# Design review: a minibinder against Peptidase M15A

The target is Peptidase M15A, or possibly one domain of it.

Target sequence: MQLTPHFSMEEVTESEYAVRYGIDNQTTDEHILANIKVAALGMEQVRMLLGHPCKINSWLRVEELEKIAAHKDYIGWCKRRTLSVDDASWFMYFTRKGHPKGYCIDFTCRLFGTPAEVVAKIRASGIRYDQLICEGTWVHISFAPAMRGEVLTATFIKGEPSYTTEA

Starting binder: MTEIEKKLVPLFKKELKEEKEKKGKLSNYEVIDIIMVVIQKIDPGADQDAREDFIELLFKIYQQ

The two are predicted to dock like this:
């Protein structure tokens, strides 16, 4: 199903990780579907800006998939907040994540340039976003309603990300 | 409550009431999104720890 001229629900839900683990990466939640549409419209602005097709690496991640994909980050978050690793902590962590809400897209646009070049272009563009991250080999963008305009760069140490704010 | 929290709570309650009137029942996702918007309006310079503390405060109020 086409959401916008260049983005489809197939691209939103496609996940090799979900296939590997037998996870149904779909949603019927009307609020999440509306959020996905908001993000698709935001990505159309990005697509127009960059002038080349964007390859979607990850978009929607349902709770079961997020538990697997975000496990290390979640454990680290619990430690930083001095929280027990339990269902209540997972609830607080999970309900704030943008990929489960459909607001966040991890993508590349190799015909335009590197992830760093893509981030720089989007940052200079006036496109509104909540968060924009150079993840090294991909770009993470969030269209969450806070619209913070936060720009970060990830540095990886033994596969663990460390984020710094762009000046 | 701090001076910032005294501003956050009334605005959150107002925004929450308005969204409930428009959409009916709200999911926890939607409530957290409202909280994040309210924090950005009142204290856009809040660091991550302050944001986490505000989220915990406001979500607890919602659950009452």
């Amino acid at each position: 199903m086409q959401l916008t001229p260049h983005f489809s629900m197939e691209e939103v839900t496609e996940s090799e990780y979900a296939v590997r683990y037998g996870i149904d990466n779909q949603t019927t939640d009307e609020h999440i579907l509306a959020n996905i549409k908001v993000a698709a419209l935001g990505m159309e602005q990005v697509r127009m800006l960059l002038g080349h097709p964007c390859k979607i690496n990850s978009w929607l991640r349902v709770e079961e998939l997020e538990k697997i994909a975000a496990h290390k980050d979640y454990i680290g978050w619990c430690k930083r907040r001095t929280l027990s690793v339990d269902d209540a902590s997972w609830f607080m962590y999970f309900t704030r994540k943008g990929h489960p809400k459909g607001y966040c897209i991890d993508f590349t646009c190799r015909l335009f340039g590197t992830p760093a070049e893509v981030v720089a272009k989007i940052r200079a563009s006036g496109i509104r976003y909540d968060q924009l991250i150079c993840e090294g080999t991909w770009v993470h963008i969030s269209f969450a309603p806070a619209m913070r305009g936060e720009v970060l760069t990830a540095t990886f140490i033994k596969g663990e990300p460390s984020y710094t704010t762009e000046a | 409550m701090t001076e910032i929290e005294k501003k956050l709570v009334p605005l959150f309650k107002k925004e929450l009431k308005e969204e409930k009137e428009k959409k009916g029942k709200l999911s926890n996702y939607e409530v957290i999104d409202i909280i994040m918007v309210v924090i950005q309006k009142i204290d856009p310079g809040a660091d991550q720890d302050a944001r986490e503390d505000f989220i915990e405060l406001l979500f607890k109020i919602y659950q009452q």

All structures and changes in binding described here were computed, not measured.

## 1. Glu52Asp

This mutation shortened an acidic side chain in binder helix 3. The starting design could not be placed reliably on the target, so none of its residues had known contacts. Predicted affinity was essentially unchanged, and the start remained the running best. Asp52 did, however, hydrogen-bond to target Trp77, pack against Arg81 and form a salt bridge with Arg96.

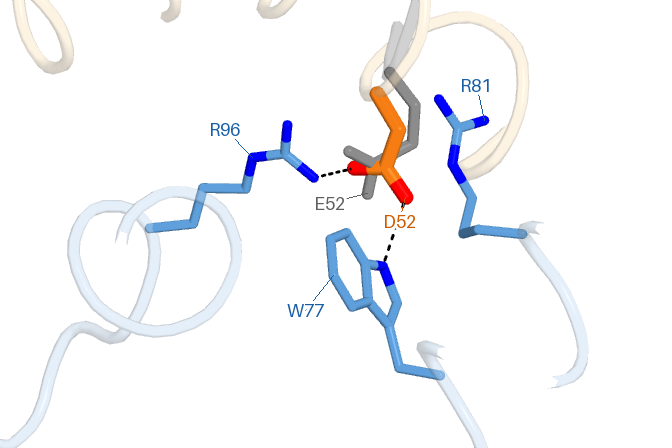
Glu52Asp with target Trp77, Arg81 and Arg96; in close-ups, old side chains are gray, new ones orange and target residues blue. Throughout, dashed lines are the polar contacts of just the one model drawn; the description keeps to bonds found in a majority of the models.

## 2. Tyr29Pro/Gln40Ser/Glu52Arg

Two mutations in helix 2 accompanied a charge reversal in helix 3. The candidate was a poorer predicted binder than the start, with no dependable placement. Proline may have disturbed the helix, and Arg52 would be ill suited to the target arginines that Asp52 had met.

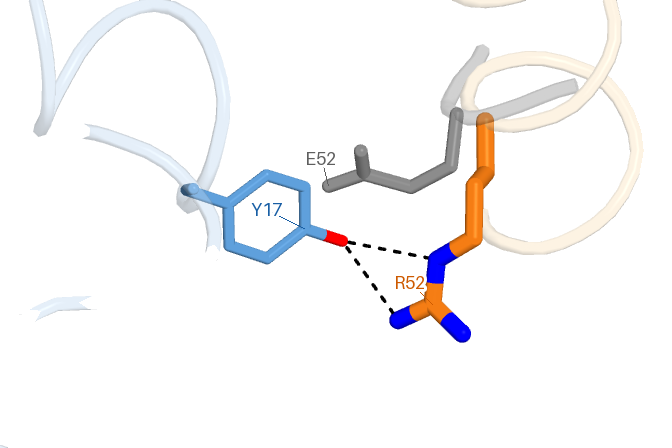
Glu52Arg near target Tyr17, with the old binder superimposed on the new pose.

## 3. Arg51Glu

A single mutation turned a positive charge in helix 3 negative. Predicted affinity decreased. Neither version settled convincingly on the target, so contacts offered no explanation.

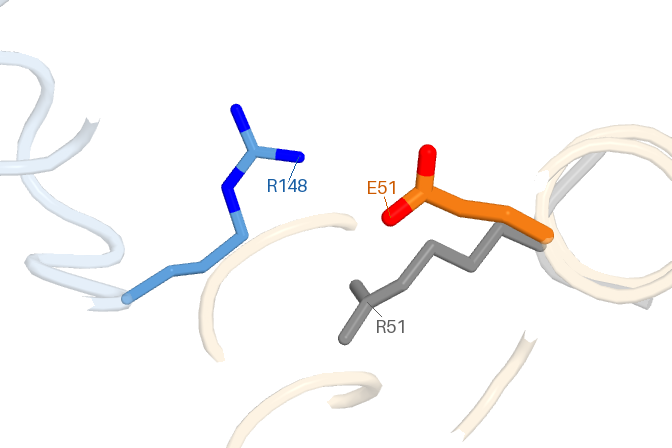
Arg51Glu beside target Arg148.

## 4. Val37Pro/Glu52Asp/Phe59Ala

Asp52 returned, with a proline in helix 2 and the loss of an aromatic ring in helix 3. The modelled interface deteriorated, and its position was uncertain. Since Glu52Asp alone had been neutral, the likelier causes were the mid-helix proline, the lost hydrophobic surface, or both.

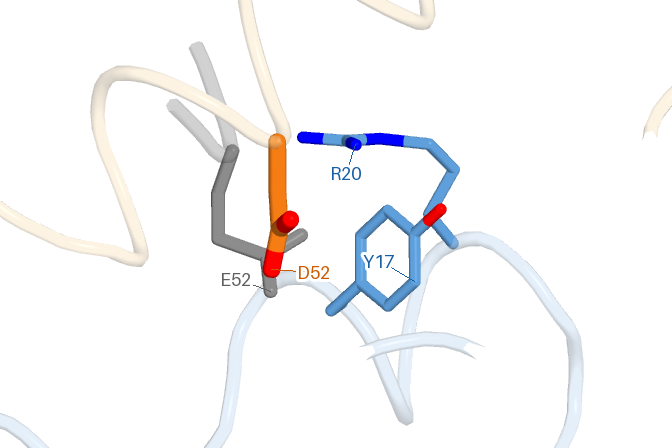
Glu52Asp near target Tyr17 and Arg20, with the old binder superimposed on the new pose.

## 5. Met36Leu/Glu56Asn/Phe59Tyr

This candidate swapped hydrophobic residues in helix 2, while removing a charge and adding a ring hydroxyl in helix 3. It was a poorer predicted binder. Its placement was too doubtful to show which mutation mattered.

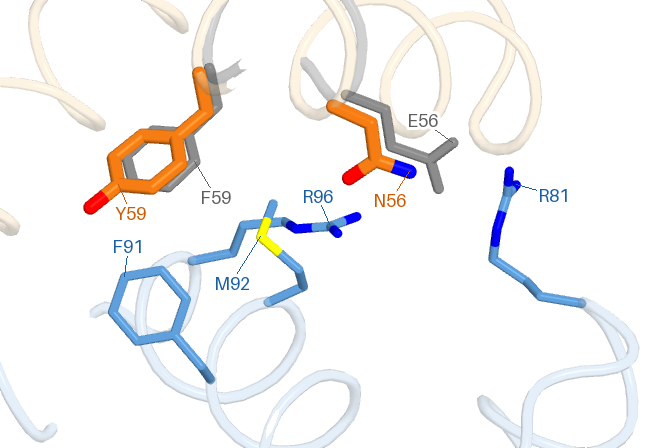
Phe59Tyr and Glu56Asn with target Arg81, Phe91, Met92 and Arg96.

## 6. Asn28Asp/Tyr29Leu/Glu30Lys

Consecutive residues at the beginning of helix 2 changed, moving a negative charge, adding a positive one and removing a ring. Predicted affinity fell. No trustworthy arrangement emerged to explain why.

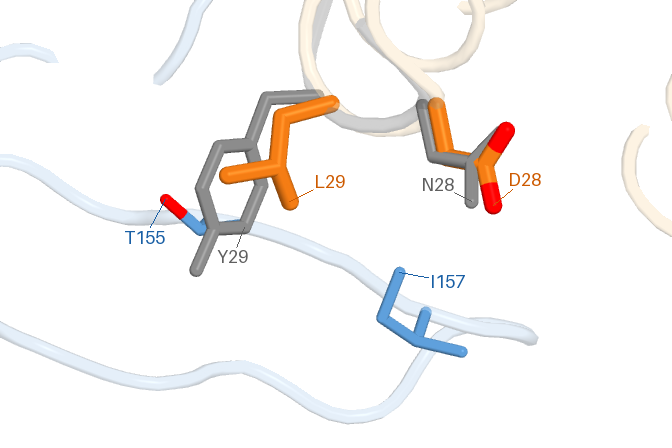
Tyr29Leu and Asn28Asp near target Thr155 and Ile157, with the old binder superimposed on the new pose.

## 7. Asn28Ser/Asp33Tyr/Gln40His

These mutations ran along helix 2 and included replacing a small acid with a large aromatic residue. The result was a poorer predicted binder than the start, which stayed the running best. Again there were no reliable contacts to interpret.

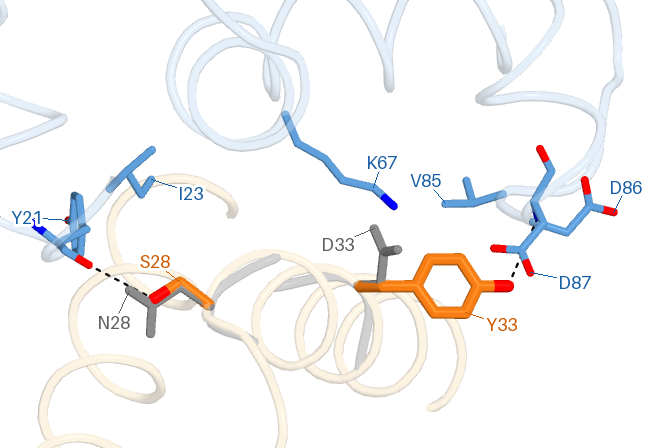
Asp33Tyr and Asn28Ser near target Tyr21, Ile23, Lys67 and Asp86, with the old binder superimposed on the new pose.

## 8. Glu30Met/Glu52Asp/Leu57Phe

Asp52 was combined with a methionine in helix 2 and a larger hydrophobic residue in helix 3. The modelled interface improved, and this became the running best.

The binder now had a well-defined position. Met30 packed against target His31, and Asp52 again engaged Trp77, Arg81 and Arg96. Phe57 made no lasting contact with the target. Because Asp52 alone had not helped, the gain presumably needed Met30's packing, an effect of Phe57 within the binder, or both.

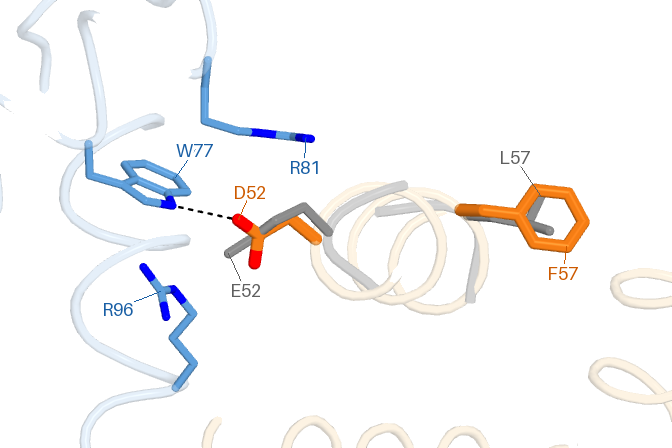
Glu52Asp and Leu57Phe with target Trp77, Arg81 and Arg96.

## 9. Asn28Gln/Gln48Tyr/Phe59Leu

In the running best, binder Asn28 and Phe59 both rested against target Phe91, while Gln48 grazed Arg148. With these replaced, predicted affinity decreased and the placement became uncertain. Altering both partners of Phe91 may have spoiled the fit around that ring, though Tyr48 could also have contributed.

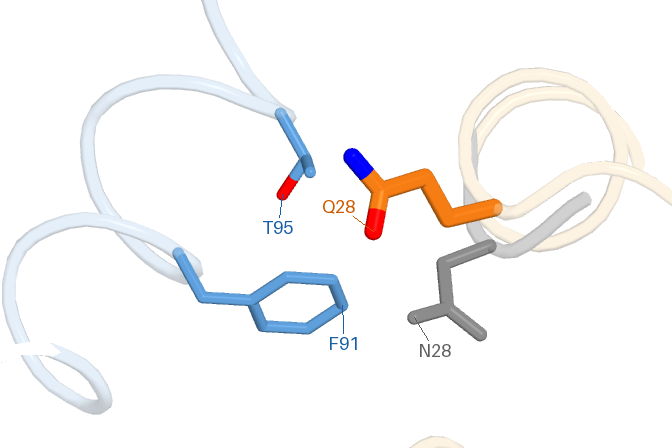
Asn28Gln with target Phe91 and Thr95.

## 10. Tyr29Trp/Ile32His/Val37Ala

Binder Tyr29 had hydrogen-bonded to target Asp29 and packed against target Ile32 and Lys101. Binder Ile32 lay against Thr95 and Arg96, and Val37 against Pro145. The candidate was neither a better nor a poorer predicted binder, and it was not carried forward.

Trp29 lost the hydrogen bond but spread across target His31, Ile32, Asn35 and Lys101. His32 kept the old packing and hydrogen-bonded to Lys101, while Ala37 only brushed Ala146. Elsewhere, binder Met36 reached Arg148 and Arg51 paired with Glu150. Against this, binder Asp33 lost its packing on Lys101, Asp49 its backbone hydrogen bond with Arg81, and Asp52 its bond to Trp77. Gains and losses apparently cancelled.

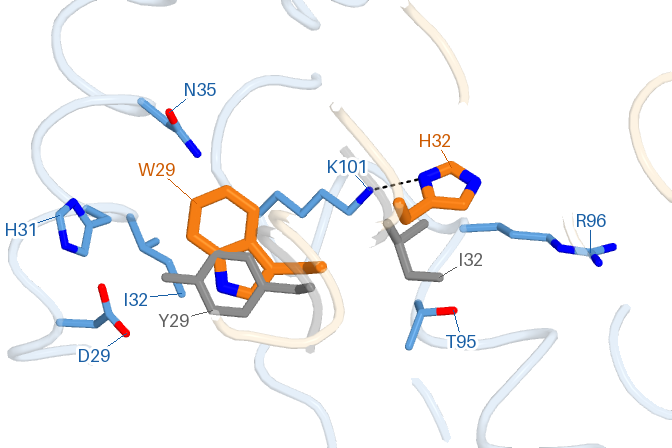
Tyr29Trp and Ile32His with target Asp29, His31, Ile32, Asn35, Thr95, Arg96 and Lys101.

## 11. Tyr29Glu/Gln48Tyr/Arg51His

Besides Tyr29, with its hydrogen bond and packing, this candidate replaced Gln48 and Arg51, both near target Arg148. Predicted affinity dropped sharply, and the binder lost its defined position. Glu29 would give up ring packing and put an acid beside target Asp29, a plausible cause that could not be separated from the other mutations.

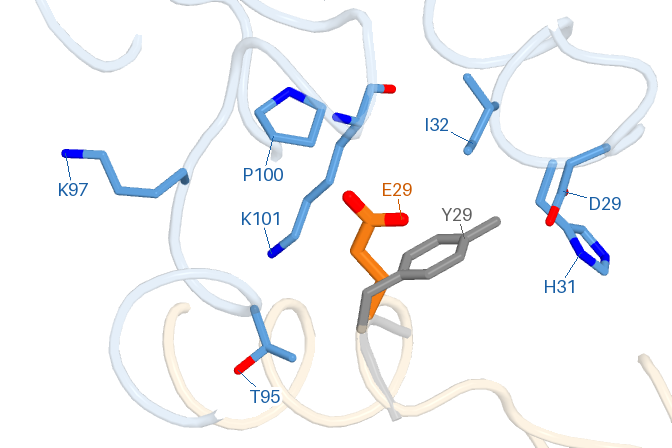
Tyr29Glu with target Asp29, His31, Ile32 and Lys101, with the variant superimposed on the earlier design's pose.

## 12. Asp33Thr

Binder Asp33, in helix 2, formed a salt bridge with target Lys101, hydrogen-bonded to Tyr103, and packed against both and Pro145. Threonine made a far poorer predicted binder that could not be placed reliably. Neutral and branched near the backbone, it could not replace the salt bridge, which suggests that the carboxylate anchored this helix.

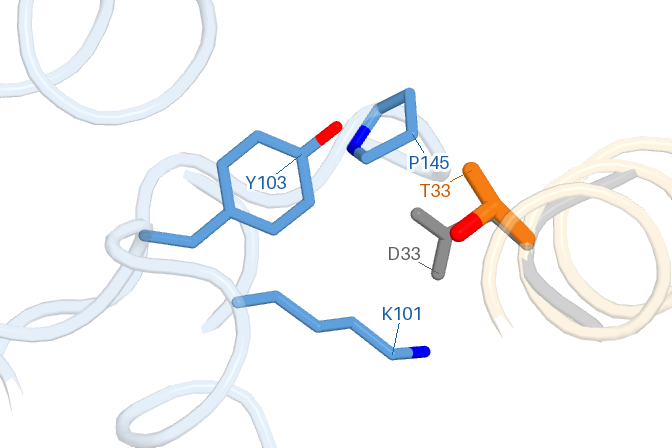
Asp33Thr with target Lys101, Tyr103 and Pro145, with the variant superimposed on the earlier design's pose.

## 13. Glu56Asp

Binder Glu56, in helix 3, formed a salt bridge with target Arg81. Shortening it greatly increased predicted affinity, giving a new running best.

Asp56 paired with both Arg81 and Arg96. Binder Asp52 gained a backbone hydrogen bond with Arg96 and Phe59 reached Met92, although Asp49 lost its backbone bond with Arg81. The shorter side chain probably held its charge where both arginines could share it and let the helix sit more snugly.

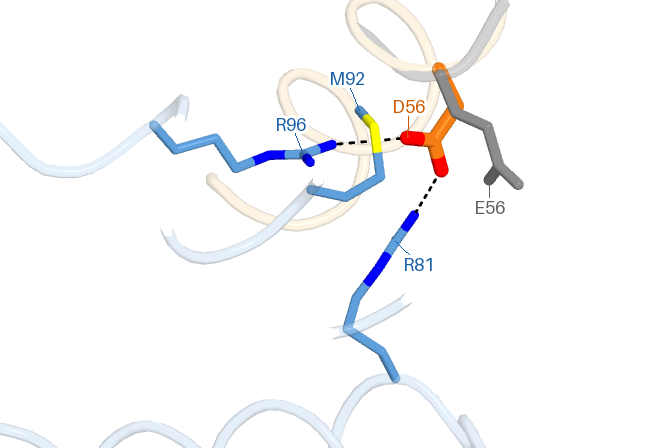
Glu56Asp with target Arg81, Met92 and Arg96.

## 14. Met36Ala

Binder Met36, in helix 2, packed against target Arg96. With alanine there, the modelled interface improved, and the candidate became the running best. Ala36 made only glancing contact with target Ala146, while binder Gln48 gained a hydrogen bond to Arg148. Removing bulk may have relieved crowding, since the alanine's own contact hardly explained the gain.

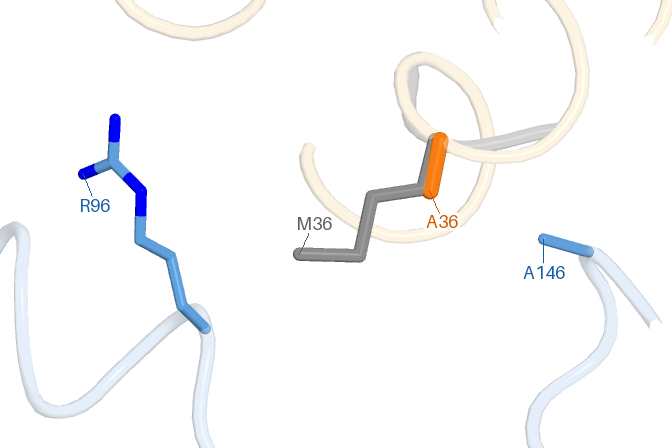
Met36Ala with target Arg96 and Ala146.

## 15. Arg51Trp

Binder Arg51 packed against target Arg148 despite their like charges. The tryptophan candidate was a much poorer predicted binder, with no settled position. The rigid ring may not have fitted, but glutamate had also fared poorly here, as had the candidate containing histidine. Arginine's long, positive side chain may have been worth more than the repulsion cost, perhaps because target Glu150 lay nearby.

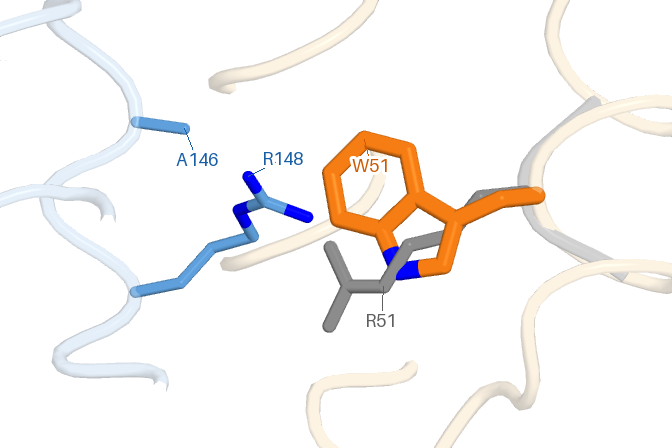
Arg51Trp with target Ala146 and Arg148, with the variant superimposed on the earlier design's pose.

## 16. Ser27Pro/Gln40Asn/Asp43Lys

Binder Ser27 and Asp43 sat in loops without steady target contacts, while Gln40 in helix 2 packed against target Ala146 and Arg148. Predicted affinity increased, and these mutations were kept.

Pro27 packed against target His31. Asn40 hydrogen-bonded to the Ala146 backbone and still touched Arg148, whereas Lys43 found no stable partner. Binder Tyr29 gained a backbone hydrogen bond with Lys101, Val37 reached Ala146, and Arg51 formed a salt bridge with Glu150. Arg148 lost its hydrogen bond from Gln48 and its packing with Arg51. Better seating of both ends of helix 2 was a likely reason, though no mutation was tested alone.

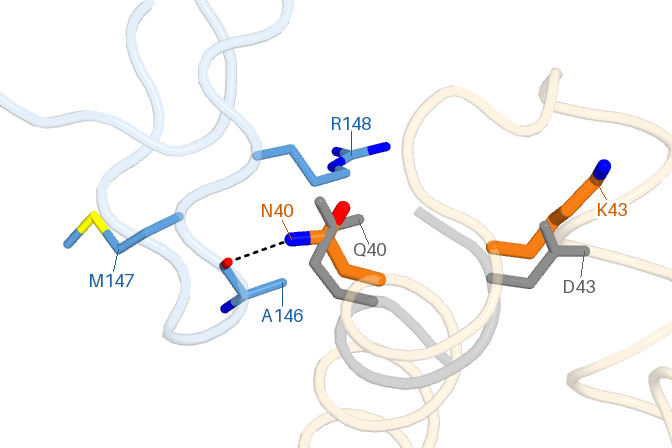
Gln40Asn and Asp43Lys with target Ala146, Met147 and Arg148.

## The final design

Candidate 16 was the best overall, a far better predicted binder than the start, with a confidently modelled interface. It carried Ser27Pro/Glu30Met/Met36Ala/Gln40Asn/Asp43Lys/Glu52Asp/Glu56Asp/Leu57Phe.

Final binder: MTEIEKKLVPLFKKELKEEKEKKGKLPNYMVIDIIAVVINKIKPGADQDARDDFIDFLFKIYQQ

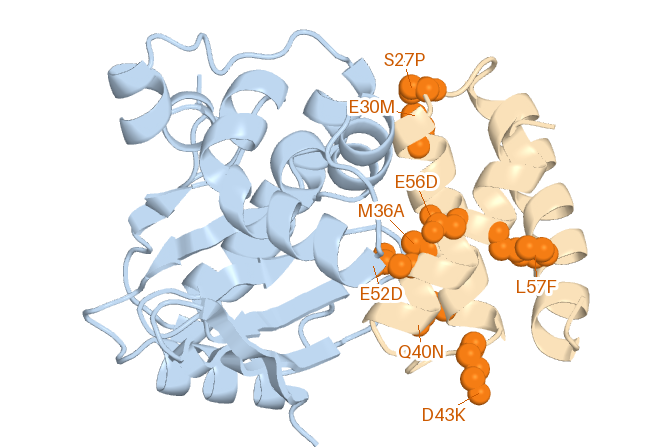
The final complex, with the target pale blue, the binder pale orange and side chains that differ from the start as orange spheres.

## What this target wants

The predictions favored short acids facing the target's basic residues. In helix 2, binder Asp33 met target Lys101 and Tyr103. In helix 3, Asp52, Asp53 and Asp56 gathered around Arg81, with Asp52 and Asp56 also reaching Arg96. Single mutations gave the clearest support for aspartate at 33 and 56, a small residue at 36, and arginine at 51, which ultimately paired with Glu150.

Support for the surrounding contacts was less direct. The models favored an aromatic residue at binder position 29 against target Ile32 and Lys101, and phenylalanine at 59 against Phe91 and Met92, with Asn28 also on Phe91. Nonpolar residues at 27 and 30 covered His31, binder Ile32 and Ile55 lay on Arg96, and Val37 and Asn40 met the loop spanning Pro145 to Arg148.

The predictions argued against losing the acid at 33, adding length at 36 or 56, and replacing Arg51 merely because it sat near a like charge. Prolines within helix 2, and nonaromatic residues at 29 or 59, appeared only in poorer predicted binders, though always alongside other mutations.